# Editing a minibinder against an A0A1-type ATP synthase subunit

The target is A0 subunit F of the A0A1-type ATP synthase from sulfur-oxidizing symbionts.

Target sequence: MQSEVLFIGDEVTAAGFRLAGVTVMTPEKEKLNEVLAQVCEHASLILVTAEFIESLDSQLQQEYMMKVSPMIVVIADINNGVPVTDLAVQVRRTLGILE

Starting minibinder: SFPRLKEAVGIAIAGIVAAPSKEERRRLAEEMVDLFEEVLEGVDEDDEDDRELIELAIEVFEMLANN

Co-folded model of the target and the binder:
């Protein structure tokens, strides 16, 4: 029996996750910590946009980034990012697996 | 390391959702499944947190691949 995956972020980013069947929440950024406190008992993985996580105090950001249960993963805001010519290359680079 | 793995997962998901079409999203998501299955094979059995993160990430990639 698998645990729940949850997305928290802006409505535009949430739309893609919702279409894929991921449970989404789109609170105001100022409510992020309150929402996280409510859902941490029920989720295994929480995906949060960078814009939302950056709204937290730096100490809270560090605490969430170190948290193991639930796991909290930050999704970069791609709306204005530079396209990566090869996603696999960038992921391998981040993991330290360079060829 | 667990923080680097989290960062890599976040980058992979961001790339998949930024895809310009459903076809490209499926292709990228399937590519990420293959990549992270390879990573999972290389993770130490004792790194339970790393293994769980990779398994959950693959589930997300598969959801994104399926439209």
């Amino acid at each position: 029996m698998q645990s729940e995956v949850l997305f928290i972020g802006d409505e535009v980013t949430a739309a893609g996750f919702r279409l894929a069947g991921v449970t989404v929440m789109t609170p105001e950024k100022e409510k992020l910590n309150e929402v996280l406190a409510q859902v941490c008992e029920h989720a295994s993985l929480i995906l949060v946009t960078a814009e939302f996580i950056e709204s937290l105090d730096s100490q809270l950001q560090q605490e969430y980034m170190m948290k193991v249960s639930p796991m909290i993963v930050v999704i970069a805001d791609i709306n204005n990012g530079v396209p990566v010519t090869d996603l696999a290359v960038q992921v391998r680079r981040t993991l330290g697996i360079l060829e | 390391s667990f923080p680097r793995l989290k960062e890599a997962v976040g980058i992979a998901i961001a790339g998949i959702v930024a895809a310009p079409s459903k076809e490209e999203r499926r292709r990228l998501a399937e590519e990420m499944v293959d990549l992270f299955e390879e990573v999972l094979e290389g993770v130490d059995e004792d790194d339970e947190d790393d293994r769980e993160l990779i398994e959950l990430a693959i589930e997300v990639f598969e959801m994104l691949a399926n439209n």

Every structure and binding outcome here is a computed prediction, not a measurement.

## Step 1: D49I + M63K

D49I + M63K is expected to make a stronger binder, and the result becomes the parent sequence for the edits that follow. Binder position 49 still meets target V68, but with a hydrophobic isoleucine, plausibly a better partner for valine than aspartate. At position 63, also on helix 3, lysine rests against target A20, whereas methionine met G21 and V22. Either edit could be responsible.

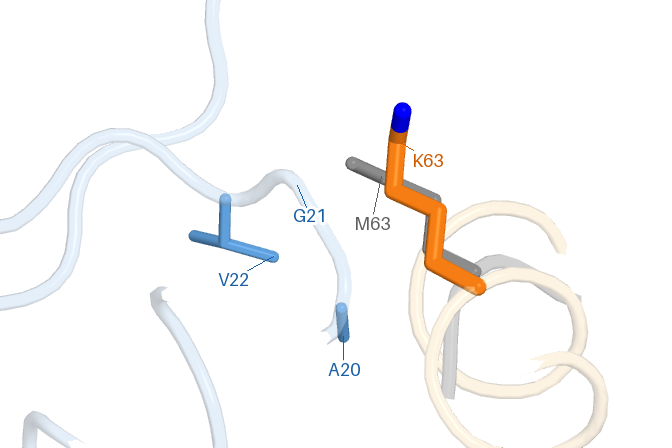
M63K beside target A20, G21 and V22, with the old side chain gray, the new one orange and target residues blue. Each close-up shows one of several predicted models, with close polar atoms joined by dashes; the text follows the consensus of the predictions, so the two can differ.

## Step 2: E52R + K63M

Predicted binding holds level with E52R + K63M, so the parent sequence stays. Arginine keeps position 52 against target M71, and its positive charge adds a salt bridge to target E4. The restored methionine reaches target G21 and V22 as well as A20. These extra contacts bring no net benefit.

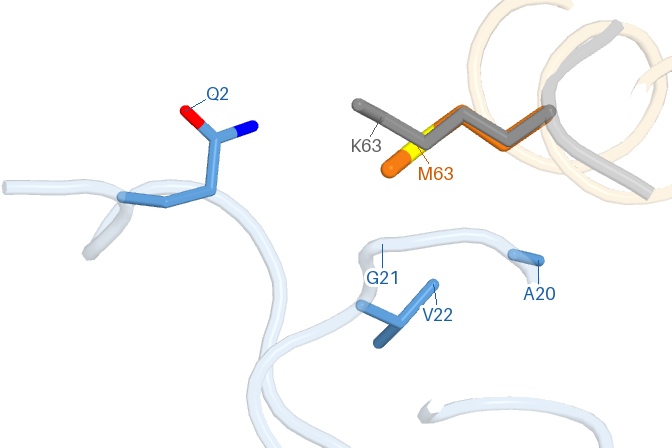
K63M with target Q2, A20, G21 and V22.

## Step 3: I11V + I49T

I11V + I49T makes no real predicted difference and is set aside. Binder I11 leans on target T94, which the shorter valine only grazes. Threonine at 49 preserves the contact with target V68, perhaps because it retains a branched shape and a methyl group.

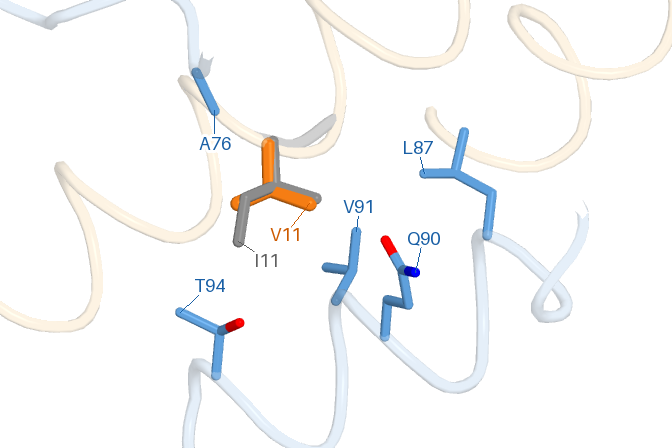
I11V among target A76, L87, Q90, V91 and T94.

## Step 4: I16L + F36T

With I16L + F36T, the design is expected to bind about as well as before, and neither edit is kept. Either side chain at 16 merely brushes target L87. Removing the binder's F36 ring gives up target V91, and the backbone hydrogen bond from binder G10 to target A76 also goes. Binder I11 picks up target Q90, which may partly compensate.

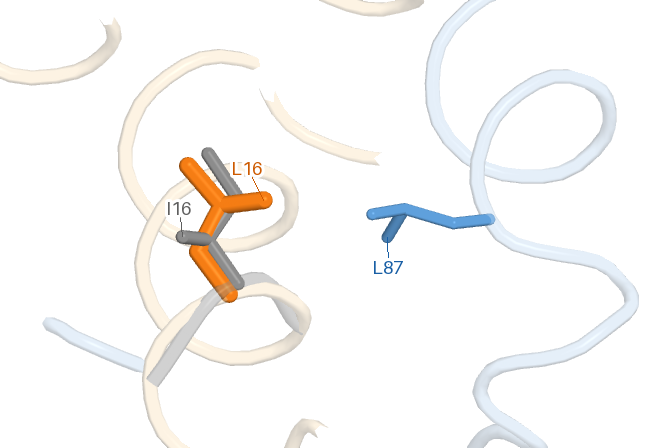
I16L near target L87.

## Step 5: L35F + E52F

L35F + E52F brings a large predicted loss and is discarded. On helix 2, binder L35 nestles against target A88, V91 and R92; phenylalanine trades A88 for L95. The salt bridge from binder E38 to target R92 disappears, as do binder G10's bond to target A76 and binder L64's contact with target F17. Position 52 still meets target M71. An extra ring may disturb how the helices sit, though the pair leaves open which one.

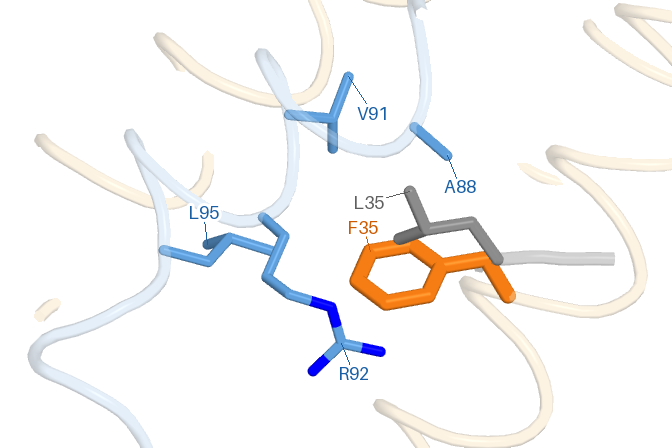
L35F against target A88, V91, R92 and L95.

## Step 6: K6V + P20W

The prediction for K6V + P20W is essentially unchanged, and the parent sequence stands. Binder K6 hydrogen bonds to the target backbone at M65 and I72. Valine's side chain cannot, and keeps only the contact with target V73. In a binder loop, P20 skims target V84, while tryptophan finds no lasting partner. The contacts do not explain why the lost bonds cost so little.

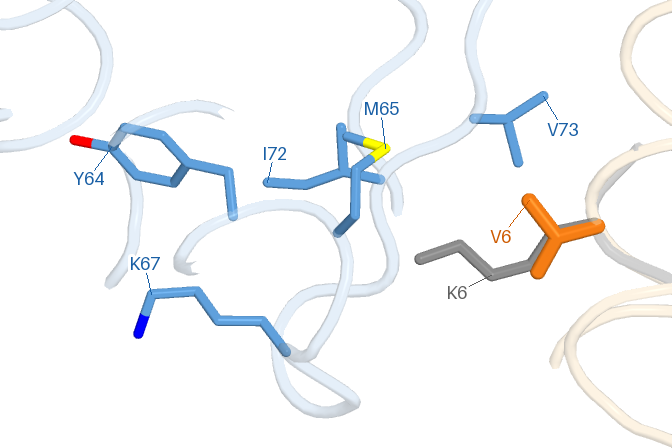
K6V with target Y64, M65, K67, I72 and V73.

## Step 7: I16M + L56G

I16M + L56G yields neither a predicted gain nor a loss, and is not adopted. Methionine at 16 loses a faint contact with target L87. Glycine at 56 gives up nearly all of leucine's contact with target S44 and L45, and binder K6 leaves target V73. These contacts appear dispensable here, even though glycine also tends to destabilize helices.

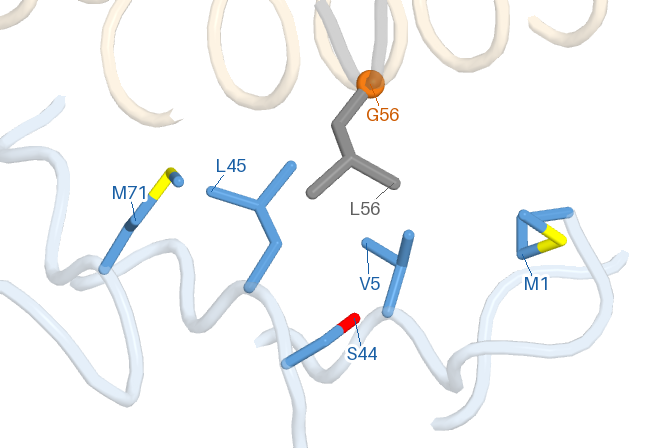
L56G near target M1, V5, S44, L45 and M71.

## Step 8: E7T + V60A

The E7T + V60A design is expected to be a weaker binder and is dropped. Position 7 touches target T94 either way. Binder V60 sits against the target's hydrophobic strand residues V5 and L47, where alanine seems too short to fill the space. On helix 1, binder G10 loses its bond to target A76, and binder A14 loses target A76 and I78.

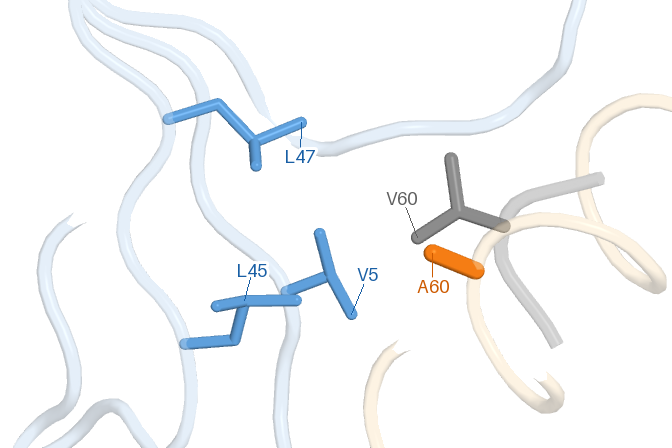
V60A facing target V5, L45 and L47.

## Step 9: A8T + V60T

A8T + V60T gives a predicted loss, leaving the parent sequence in place. Threonine at 8 adds target V91 to T94 and L95, and binder R4 and V17 also gain contacts. At 60, threonine keeps target V5 but loses L47, while binder G10 and A14 lose the same contacts as in step 8. Together, the two steps suggest that position 60 needs both valine's bulk and its nonpolar surface, though neither tests it alone.

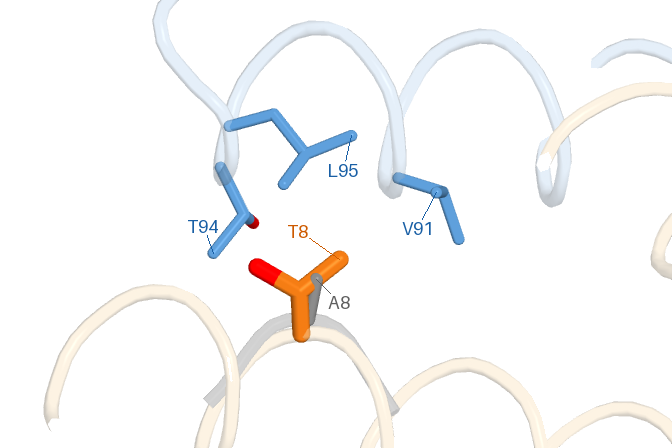
A8T beside target V91, T94 and L95.

## Step 10: G10Y + I13F

A weaker binder is expected from G10Y + I13F, so both edits are left behind. Phenylalanine at 13 meets the same target residues as isoleucine: F17, L47 and I75. Tyrosine at 10 lies against target V74, I75 and A76 but forfeits glycine's backbone bond to A76. Binder A14 shifts from target A76 and I78 to V82, and binder A18 reaches target G81. The added bulk probably displaces helix 1.

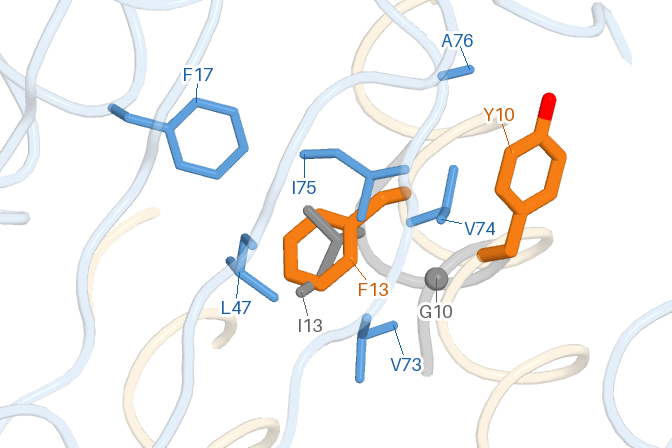
G10Y and I13F with target F17, L47, V73, V74, I75 and A76.

## Step 11: F2L + E52R

F2L + E52R gives a predicted gain, and both edits join the parent sequence. Leucine at 2 keeps target V68 but releases M71, which binder K6 now touches. Arginine at 52 stays against target M71 and forms the salt bridge to target E4, where glutamate offered a like charge. That bridge brought no net gain alongside K63M in step 2, so the benefit may depend on F2L, on keeping K63, or on the combination.

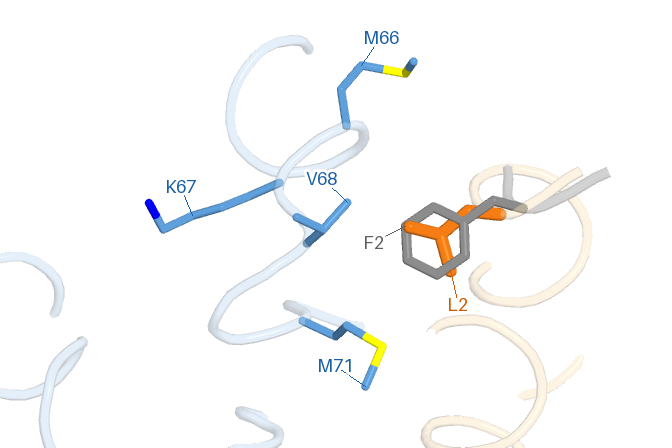
F2L near target M66, K67, V68 and M71.

## Step 12: L2Y + L56R

With L2Y + L56R, the design is expected to be a weaker binder and is not kept. Tyrosine adds target M71 and a hydrogen bond to the backbone of target K67. Arginine at 56 leaves target L45, bonds to S44 and touches M71. Meanwhile, binder K6 loses target K67 and M71, and binder R52 loses its salt bridge. The newcomers seem to compete with their neighbors for partners.

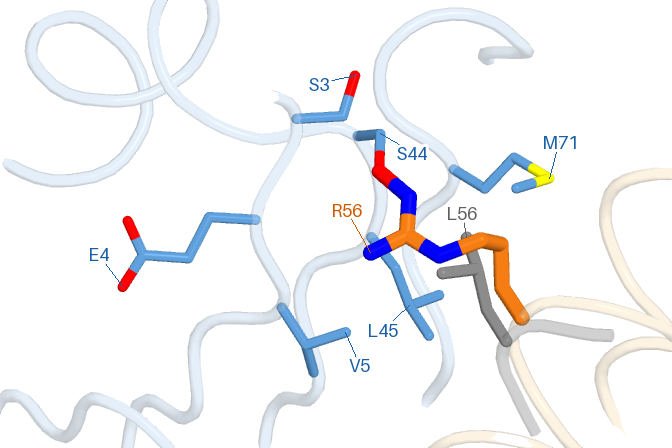
L56R among target S3, E4, V5, S44, L45 and M71.

## Step 13: A14S + E55S

A14S + E55S leaves predicted binding about the same and is passed over. Serine at 14 exchanges alanine's nonpolar contacts with target I75, A76 and I78 for a hydrogen bond to the A76 backbone. Binder G10 and K6 lose their bonds to target A76 and I72, respectively, and binder L2 leaves target V68. Binder R52 gains a bond to target S44, so the trades may cancel. Position 55 has no stable target partner in either form.

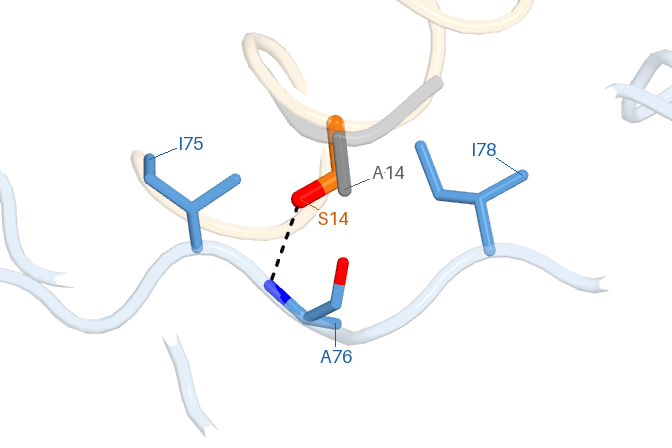
A14S beside target I75, A76 and I78.

## Step 14: L5R + L28K

No appreciable change is predicted for L5R + L28K, and the parent sequence remains. Arginine at 5 settles against target L95, which leucine hardly reached, and lysine at 28 maintains the contact with target L87. Their long carbon stems can probably stand in for leucine.

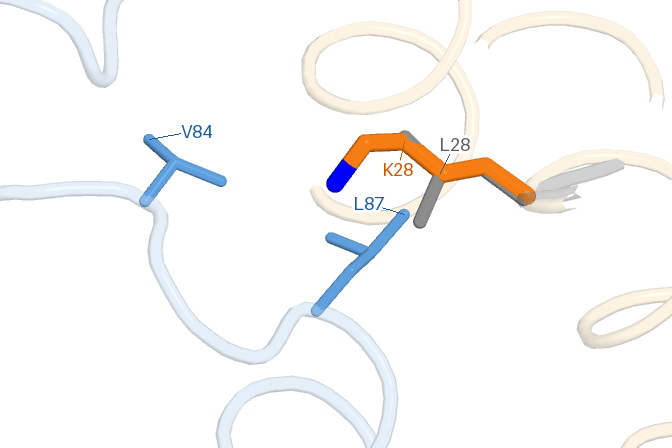
L28K with target V84 and L87.

## Step 15: A8V + I49T

A8V + I49T produces a predicted loss and is discarded. Both positions keep their target partners: T94 and L95 for 8, V68 for 49. However, binder E7 loses target T94, and binder A14 loses target I78. Since I49T was part of a neutral pair in step 3, and both pairs that enlarge A8 lose ground, crowding at position 8 is a reasonable but unproven explanation.

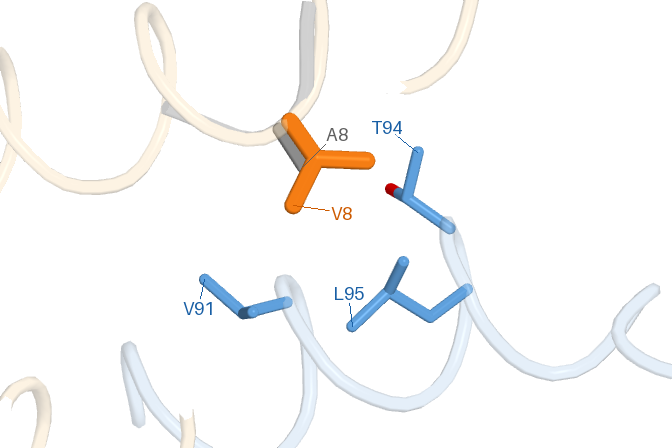
A8V against target V91, T94 and L95.

## Step 16: I49W + N67M

The I49W + N67M design is expected to roughly match the parent sequence and does not replace it. Despite its size, tryptophan finds only target V68, as isoleucine did. At the binder's C-terminus, methionine keeps target A20 and swaps L19 for G16. The added hydrophobic surface apparently has little more to cover.

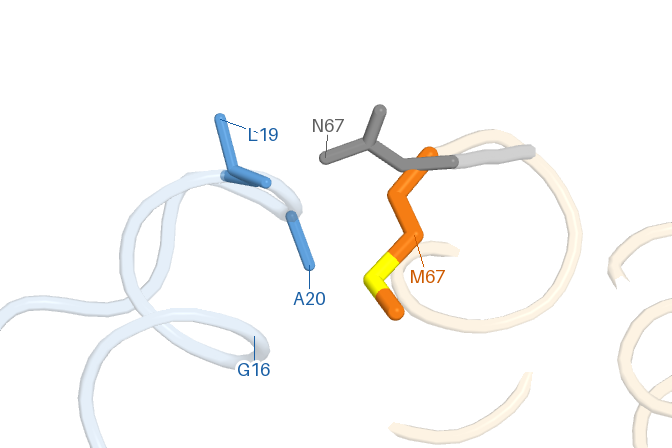
N67M near target G16, L19 and A20.

## The final design and what the target favors

The best design comes from step 11. It carries F2L + D49I + E52R + M63K and is expected to be a stronger binder than the start, with a confidently modeled interface.

Final sequence: SLPRLKEAVGIAIAGIVAAPSKEERRRLAEEMVDLFEEVLEGVDEDDEIDRRLIELAIEVFEKLANN

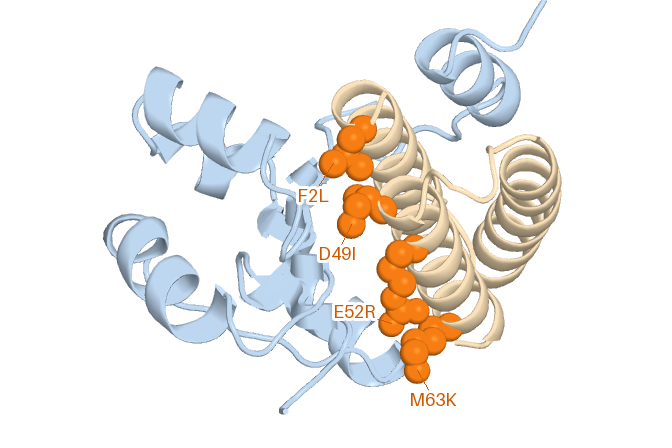
The final complex, with the target pale blue, the binder pale orange and side chains that differ from the start as orange spheres.

The predictions favor a largely hydrophobic interface with closely matched side chain sizes, although paired edits make each single-position lesson an inference. On helix 1, they favor small residues: binder A8 against target T94 and L95, and binder G10 and A14 beside target A76. Binder I13 supplies nonpolar bulk against target F17, L47 and I75.

On helix 2, the favored arrangement puts leucine at 35 against target A88, V91 and R92, with binder E38 bridging to R92. On helix 3, it puts valine at 60 against target V5 and L47. The predicted gains come with aliphatic residues at 2 and 49 around target V68, arginine at 52 opposite target E4, and lysine at 63 beside target A20.

The predictions argue against enlarging position 8, adding rings at 10 and 13 or at 35 and 52, making position 60 smaller or polar, and crowding binder K6 and R52. A new contact offers little if it displaces those already there.